The target is the ribonuclease VapC from Actinomycetota.

Target sequence: MIGYLDTSAFVPLLVEEPSSRACRRFWDDADAVVSSRMLYVETAAALAQAHRMARLDDSGYASSRRLLDQLWPQIEVSEVDEPLILRAAELTDSLALRGYDAVHCASAEQLEDTDLVAASGDKRLLEAWRALGVATFDTNAPESAA

Starting minibinder sequence: MSREERRREYRRQQRRLRTLSIWLLQLLRRARGGNRREIERFRAKMEAFEAWVERNGGADPEAFEEFVEEFWRFSDRIEEREAR

Backbone model:
């Protein structure tokens, strides 16, 4: 299986959440892990915001940033080029996606791989992937088959 | 299996063991009491397996997957105990 992750499936690897165990299993089950180039900055922003909101103390923030940098090299990165952005723009309209979700949606779609499973905790993104025929993993309901 | 395929599998096994070590360390940070001692014992077992994989240029794929499943069974037991 090739595993695609959006930010909601990646952050639980760095910061303990109810979905963390499912996300760790998904990562381990994948032969390759893929995501968008923008995942890094999305994740960094999420950690910085959690730190500003006091959901992470200084030590927790520092360790989550180190872990981000330990895991990042293991991700095969899909670049965000103009054809991808134009497709993502179409998906914002046709599937009612926010911009960042539309980029993840298009990024998984373009891989056109029958072994691909796309993981997220976001219901809208999961529904969009299913509508496009992309196999899904719901990180908030790991027993359900896509 | 070609020499290149064996080398690729070896590198893949090493990457997976490194990730499992990260998960085990995170579990240790959350654990309390006697569960911490059990995690340290499993860590020693993992280090021994990792050393064996290195010495042998990889484990048989079935043996490798058996160890991975052992890790997940262990991790699940600890998580259940910590949730009580």
């Amino acid at each position: 299986m090739i595993g695609y992750l959006d930010t909601s499936a990646f952050v639980p690897l760095l910061v303990e959440e109810p979905s963390s165990r499912a996300c760790r299993r998904f990562w381990d089950d994948a032969d390759a892990v893929v995501s968008s180039r923008m995942l890094y900055v999305e994740t960094a922003a999420a950690l910085a915001q959690a730190h500003r909101m006091a959901r992470l103390d200084d030590s927790g923030y520092a360790s989550s940033r180190r872990l981000l940098d330990q895991l990042w090299p293991q991700i095969e990165v899909s670049e965000v080029d103009e054809p991808l952005i134009l497709r993502a723009a179409e998906l914002t309209d046709s599937l009612a996606l926010r911009g960042y979700d539309a980029v993840h949606c298009a990024s998984a779609e373009q891989l056109e791989d029958t072994d691909l499973v796309a993981a997220s905790g976001d219901k809208r993104l999961l529904e969009a992937w299913r509508a496009l025929g992309v196999a899904t993993f719901d990180t908030n309901a790991p027993e359900s088959a896509a | 299996m070609s020499r290149e395929e064996r080398r690729r599998e070896y590198r893949r096994q090493q990457r997976r063991l490194r990730t499992l070590s990260i998960w085990l360390l995170q579990l240790l940070r959350r654990a309390r009491g006697g569960n911490r001692r059990e995690i340290e014992r499993f860590r020693a077992k993992m280090e021994a397996f990792e050393a064996w994989v290195e010495r042998n240029g990889g484990a048989d794929p079935e043996a490798f997957e058996e160890f991975v499943e052992e890790f997940w069974r262990f991790s699940d037991r600890i998580e259940e105990r910590e949730a009580r």

Every structure and effect described here is computed, with outcomes drawn from comparing predicted complexes, and nothing is measured.

## Step 1: Positions 23 and 30

What happens when the starting design takes the mutations W23E and R30I, both in its first helix?

It becomes a much poorer predicted binder, and neither mutation is kept. Binder Trp23 originally rests against target Leu13, Arg24, Trp27 and Leu71, while binder Arg30 forms a salt bridge with target Glu16. The variant cannot be placed reliably on the target. Putting a charge into a largely hydrophobic patch is a plausible cause, but the missing salt bridge may also count.

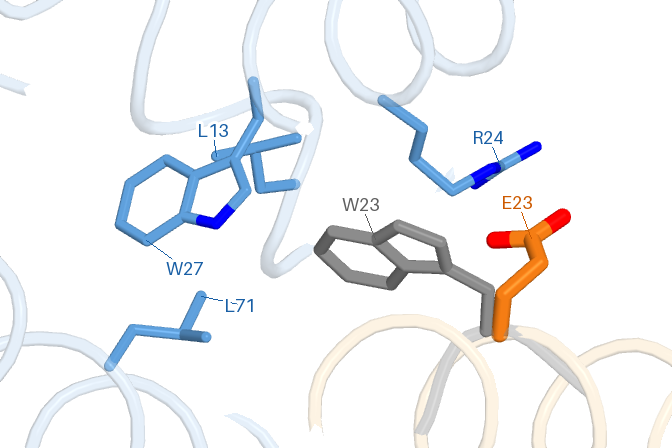
W23E laid onto the earlier pose beside target Leu13, Arg24, Trp27 and Leu71, with the old side chain gray, the new one orange and target residues blue. Only one of the repeated predictions is pictured each time, with dashes for its possible hydrogen bonds; the text counts only contacts that most of the models share.

## Step 2: Positions 16 and 79

How does the starting design fare with R16A in the first helix and E79L in the third?

The pair makes a far poorer predicted binder and is dropped. Binder Arg16 holds target Asp28 through a salt bridge and a hydrogen bond to its backbone, and binder Glu79 pairs with target Arg24. Alanine and leucine side chains can supply none of these bonds, which may be why no dependable complex emerges.

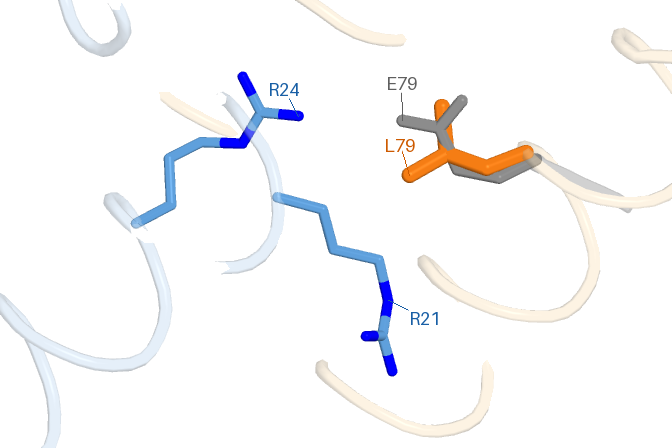
E79L overlaid on the earlier pose, near target Arg21 and Arg24.

## Step 3: Position 69

Does it matter if E69D shortens an acidic side chain in the third helix?

The variant is about as good a predicted binder, so the starting design stays. Binder Glu69 forms a salt bridge with target Arg25, whereas the shorter aspartate makes no lasting contact. That bridge appears to be dispensable.

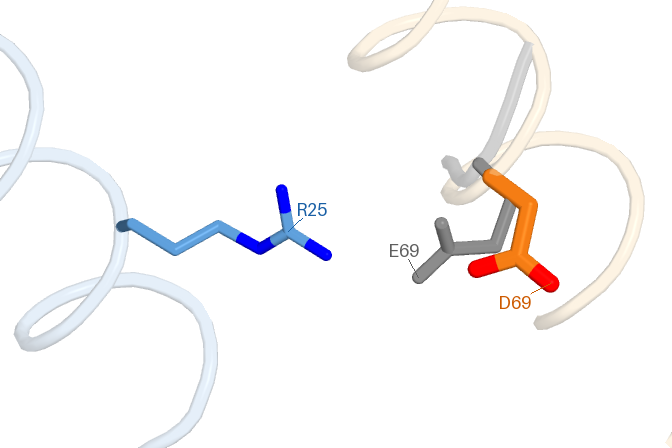
E69D beside target Arg25.

## Step 4: Position 30

What does R30F do on its own?

It gives a poorer predicted binder and is set aside. Binder Phe30 still lies against target Glu16 but cannot form arginine's salt bridge with it. The mutation also removes a positive charge close to target Arg24, so the attraction to Glu16 seems to be worth more than relief from that repulsion.

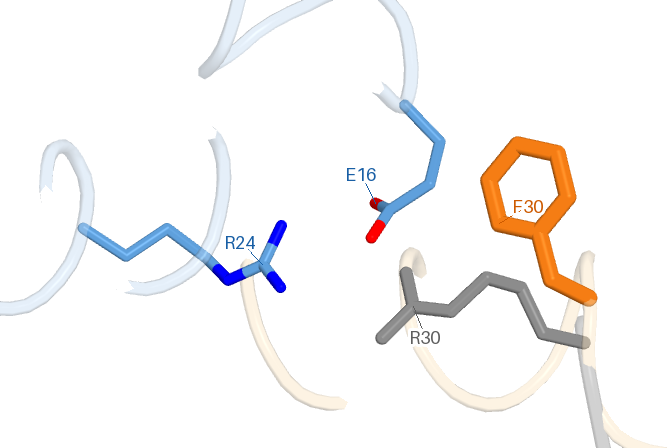
R30F with target Glu16 and Arg24.

## Step 5: Position 15

What follows when R15E reverses a charge in the first helix?

The result is a better predicted binder and becomes the best design so far. Binder Arg15 has no stable contact with the target, but Glu15 settles against target Gln74. Nearby, binder Arg12 trades its salt bridge with target Asp31 for a hydrogen bond to the backbone of target Ala30. The gain may come from these contacts, or from easing repulsion along an arginine-rich stretch of the binder.

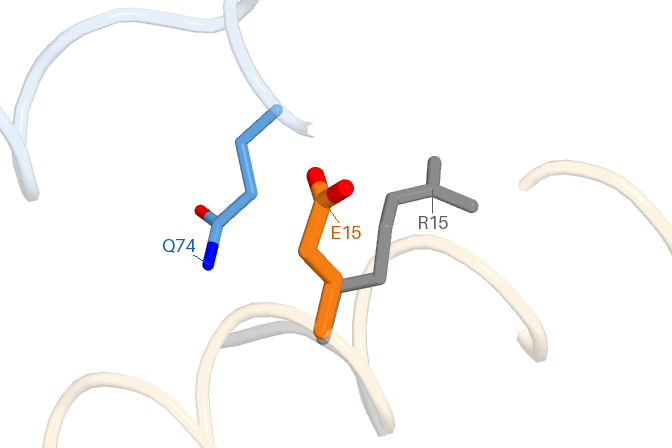
R15E next to target Gln74.

## Step 6: Positions 15 and 23

How does this new design respond to E15L together with W23N?

It turns into a much poorer predicted binder, so both mutations are discarded. Beforehand, binder Glu15 touches target Gln74 and binder Trp23 covers target Leu13, Arg24 and Trp27. Afterwards, the binder's placement is uncertain. As in step 1, a smaller polar residue replaces the aromatic ring, a likely cost that cannot be separated from the accompanying mutation.

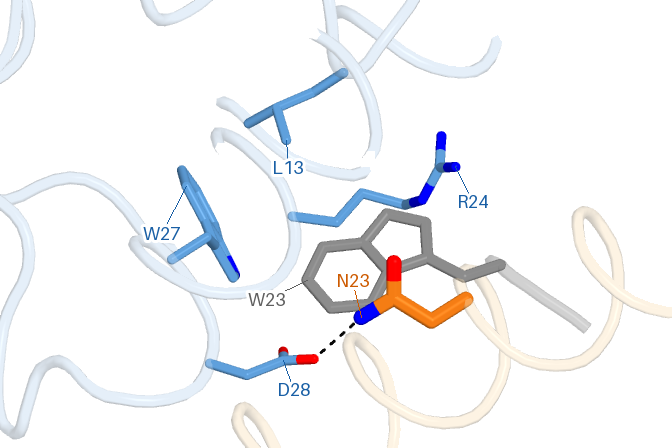
W23N among target Leu13, Arg24, Trp27 and Asp28.

## Step 7: Position 26

What is the effect of Q26E, which swaps an amide for an acid in the first helix?

A poorer predicted binder results, and glutamine stays. Binder Gln26 only grazes target Leu67. Glu26 presses closer to it, while binder Ile22 loses its own contact with that leucine. A charged group is probably a worse neighbor for this hydrophobic side chain than isoleucine is.

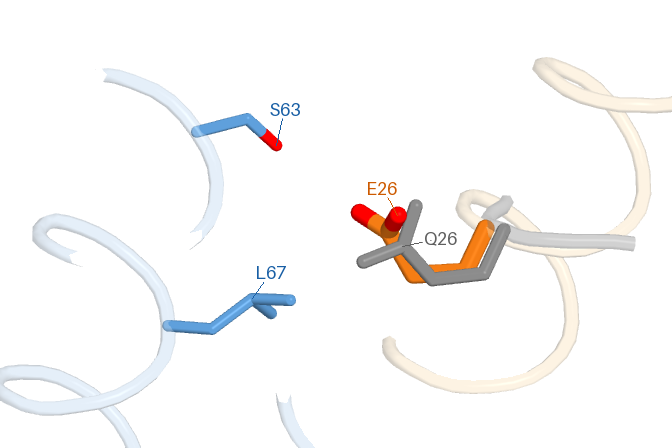
Q26E near target Ser63 and Leu67.

## Step 8: Positions 26 and 79

What if Q26V is combined with E79A?

This variant is a far poorer predicted binder and goes no further. Binder Val26 brushes target Leu67, as glutamine does, and also skims target Arg24. Binder Ala79 keeps glutamate's contact with target Arg21 and sheds a like charge near target Glu16, but loses the salt bridge to Arg24. Binder Arg30 also no longer sits near Arg24. The lost bridge may outweigh the reduced repulsion, though valine could share the blame.

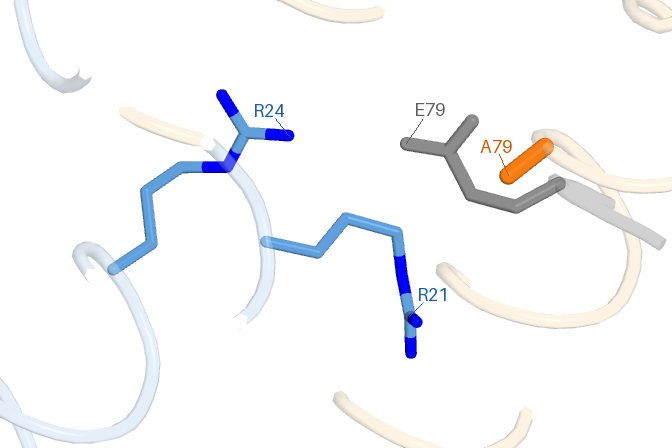
E79A with target Arg21 and Arg24.

## Step 9: Positions 23 and 50

Where do W23F and the second-helix mutation E50R leave the design?

They make it a better predicted binder, and both are carried forward. Binder Phe23 meets target Leu13, Arg24 and Trp27 just as tryptophan does, suggesting that a smaller aromatic ring is enough for this patch. Binder position 50 has no persistent target contact with either side chain. The contacts do not explain the gain or show which mutation supplies it.

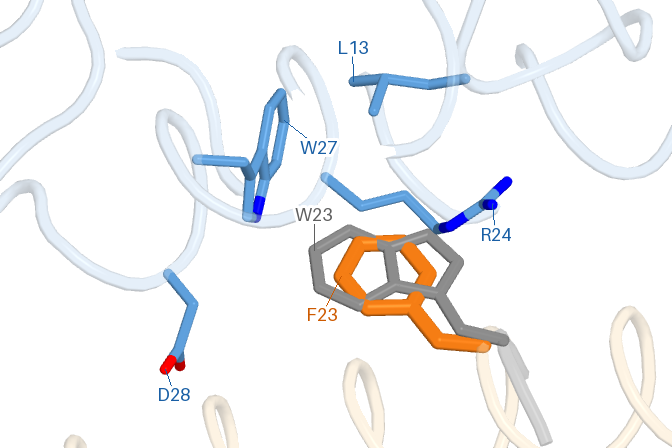
W23F among target Leu13, Arg24, Trp27 and Asp28.

## Step 10: Positions 11 and 18

What comes of R11K and R18Y in the first helix?

The predicted binder is neither clearly better nor poorer, and the pair is not adopted. Binder position 11 makes no regular target contact as arginine or lysine. Binder Arg18 lightly touches target Gln74, and Tyr18 adds only a glancing contact with target Gln70, as might be expected at the rim of an interface.

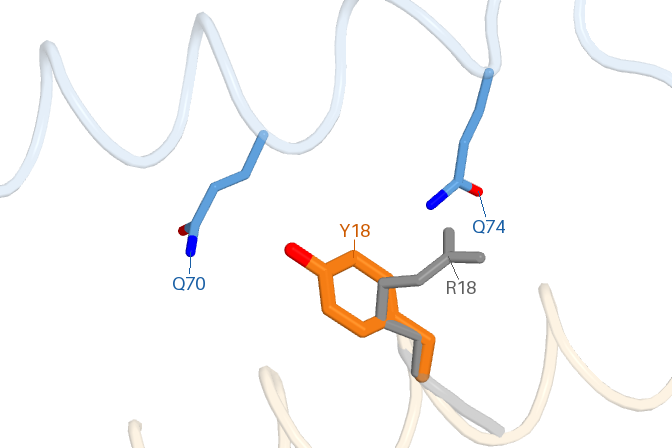
R18Y beside target Gln70 and Gln74.

## Step 11: Positions 18 and 19

How do the smaller side chains of R18V and T19S perform?

Together they yield a better predicted binder, now the best design so far. Binder Val18, like arginine, just reaches target Gln74. Binder Thr19 hydrogen-bonds to Gln74, whereas Ser19 bonds to target Trp27. Elsewhere, binder Glu15 gains a backbone hydrogen bond with Gln74, binder Ile22 meets target Leu71, and binder Gln26 hydrogen-bonds to target Arg24. Less bulk may let the helix seat more closely, but neither mutation is tested alone.

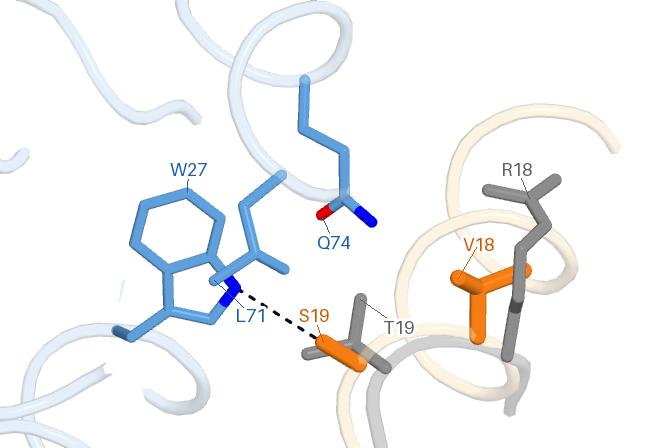
T19S and R18V with target Trp27, Leu71 and Gln74.

## Step 12: Positions 40 and 54

What happens when E40R and E54R reverse two charges in the second helix?

The design becomes a much poorer predicted binder, and the pair is rejected. Neither binder glutamate has a steady partner on the target, yet the variant has no trustworthy docked position. Lost contacts cannot account for this.

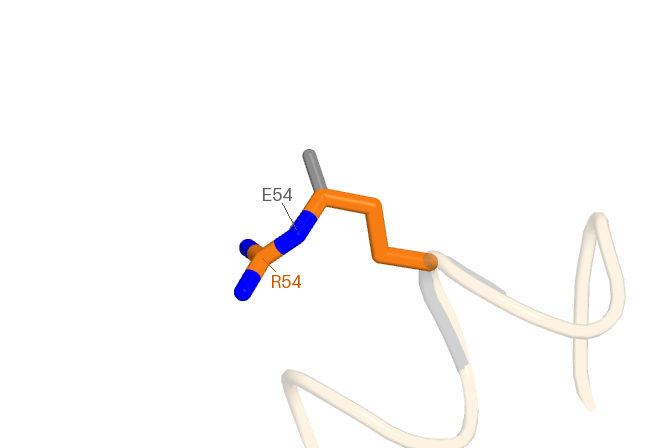
E54R laid onto the earlier pose, with no target residue close enough to draw.

## Step 13: Position 54

And what does E54R do without E40R?

It too gives a far poorer predicted binder, so Glu54 stays. This mutation alone is enough to leave the complex uncertain, although binder Glu54 does not consistently touch the target. The glutamate might stabilize the binder's own fold or balance its many positive charges, but the contacts offer no explanation.

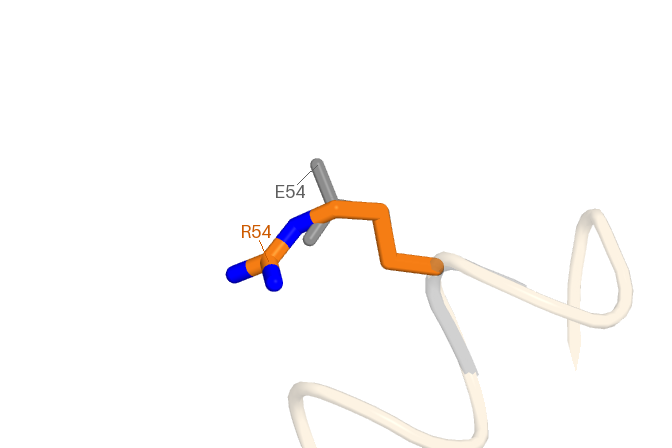
E54R alone, overlaid on the earlier pose, with no target residue in drawing range.

## Step 14: Positions 11 and 18

How does R11K with V18Y compare with the best design so far?

It is a comparable predicted binder and is not retained. Binder Lys11, like arginine, finds no steady partner. Binder Tyr18 leans on target Gln70 in place of valine's faint contact with target Gln74. Together with step 10, this suggests that position 18 tolerates quite different side chains.

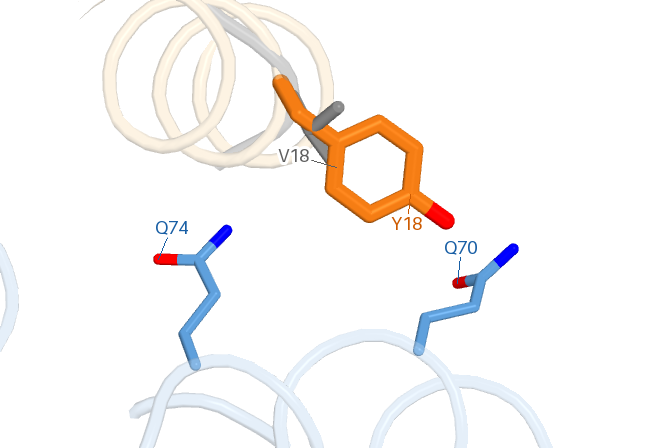
V18Y near target Gln70 and Gln74.

## Step 15: Positions 16 and 20

What is the outcome of R16Q with L20K, one helical turn apart?

The outcome is a much poorer predicted binder, and both are dropped. Binder Arg16 forms a salt bridge with target Asp28, which binder Leu20 only brushes. The variant finds no convincing placement, so a lysine nearby does not appear to stand in for the arginine. Losing leucine could also disturb the binder's own packing.

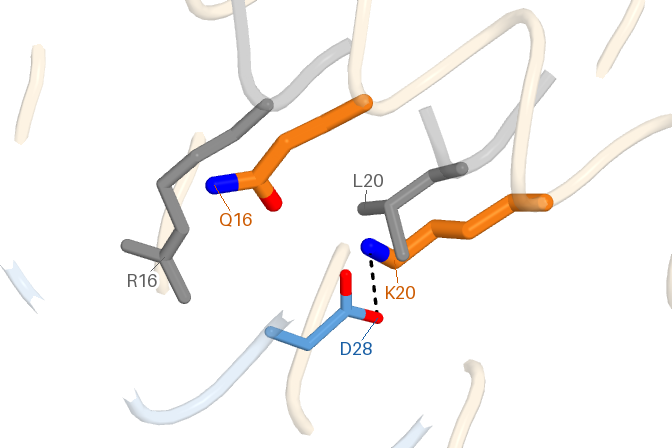
R16Q and L20K beside target Asp28.

## Step 16: Position 62

Does E62A, which removes a charge from the third helix, change anything?

It leaves an essentially equal predicted binder, and the best design so far stands. Neither Glu62 nor Ala62 of the binder holds a contact with the target, which fits the lack of effect.

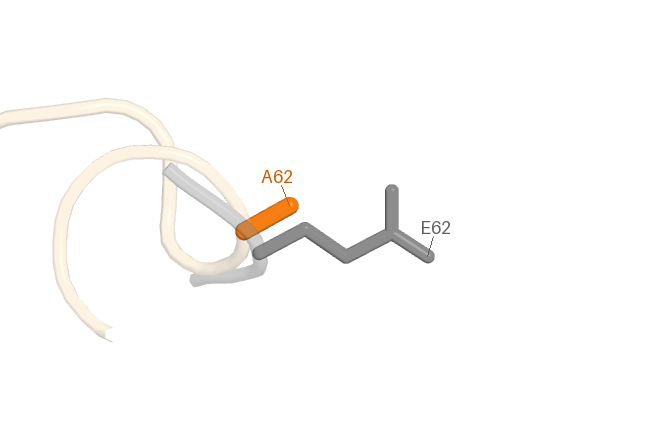
E62A, with no target residue near enough to show.

## Step 17: Positions 20 and 23

How does the design take L20I together with F23Q?

It ends up a far poorer predicted binder, so neither is kept. Binder Leu20 makes slight contact with target Asp28, and binder Phe23 lies across target Leu13, Arg24 and Trp27. With the mutations, no reliable arrangement is predicted. Loss of the ring is the likelier cause, since every variant with a polar residue at position 23 fares badly, though each carries a second mutation.

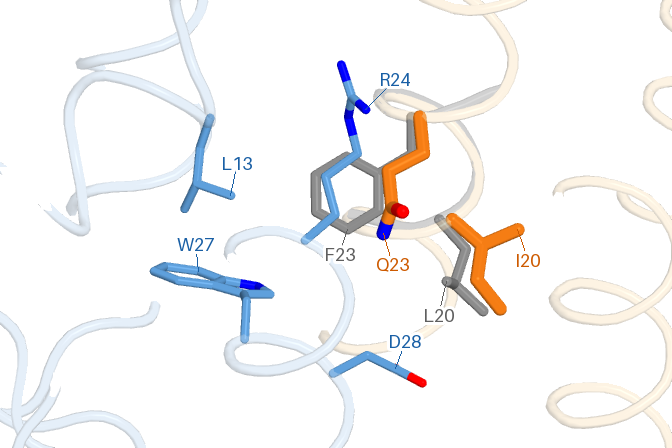
F23Q and L20I laid onto the earlier pose, with target Leu13, Arg24, Trp27 and Asp28.

## Step 18: Positions 15 and 19

What do E15L and S19P do in the first helix?

They produce a much poorer predicted binder and are discarded. Binder Leu15 keeps the backbone hydrogen bond with target Gln74 but loses glutamate's packing there. Binder Pro19 nestles against target Trp27, Leu71 and Gln74, without serine's hydrogen bond to Trp27.

Binder Gln26 exchanges its bond to target Arg24 for one to the backbone of target Leu14, and it packs against target Leu67. Binder Arg29 gains a hydrogen bond to target Ser63, while binder Arg12 loses its bond to target Ala30. Proline may distort the helix at a cost the new contacts cannot repay, although its effect is not isolated.

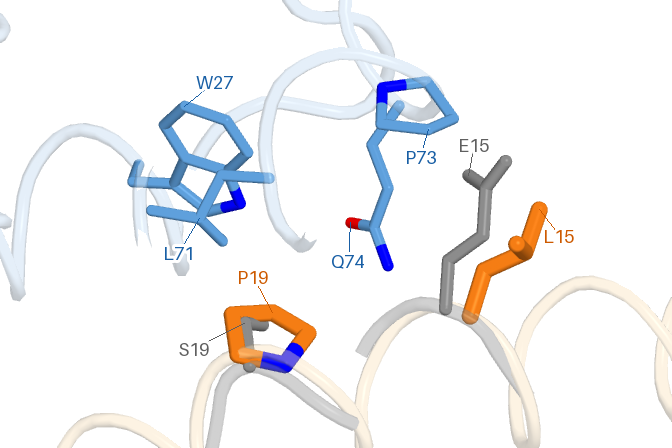
S19P and E15L with target Trp27, Leu71, Pro73 and Gln74.

## What the target wants

The best design overall comes from step 11 and carries R15E, R18V, T19S, W23F and E50R. It is a far better predicted binder than the start, with a confidently modelled interface.

Final sequence: MSREERRREYRRQQERLVSLSIFLLQLLRRARGGNRREIERFRAKMEAFRAWVERNGGADPEAFEEFVEEFWRFSDRIEEREAR

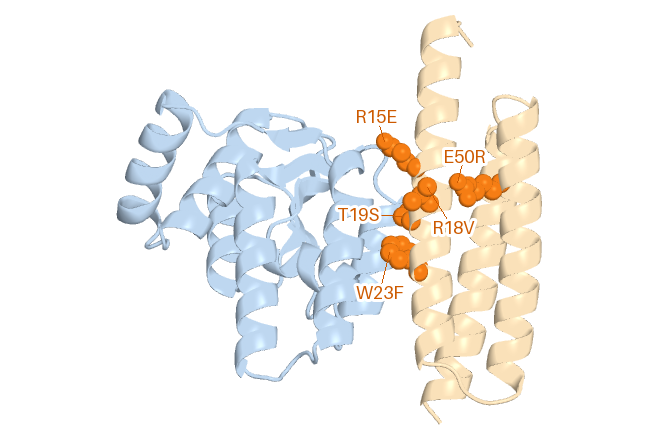
The final complex, with the target pale blue, the binder pale orange and the side chains that differ from the start as orange spheres.

The predictions favor a hydrophobic center on the binder's first helix: an aromatic ring at position 23 against target Leu13, Arg24 and Trp27, with binder Ile22 against target Leu67, Gln70 and Leu71. Beside it, they favor glutamate over arginine at 15, next to target Gln74, and glutamine over glutamate at 26. The best design also has a small hydroxyl side chain at 19, bonded to target Trp27. From the third helix, binder Trp72 lies on target Arg24, Arg25 and Asp28, though no step tests it.

Around this center, the predictions favor complementary charges: binder Arg16 and Arg30 for target Asp28 and Glu16, and binder Glu79 and the untested Asp76 for target Arg24 and Arg21. Binder positions 11, 18, 62 and 69 tolerate the substitutions tried.

Single mutations argue against Q26E, R30F and E54R, even though position 54 lies away from the interface. Paired mutations suggest also avoiding polar residues at 23, proline at 19, and removal of the charges at 16 and 79.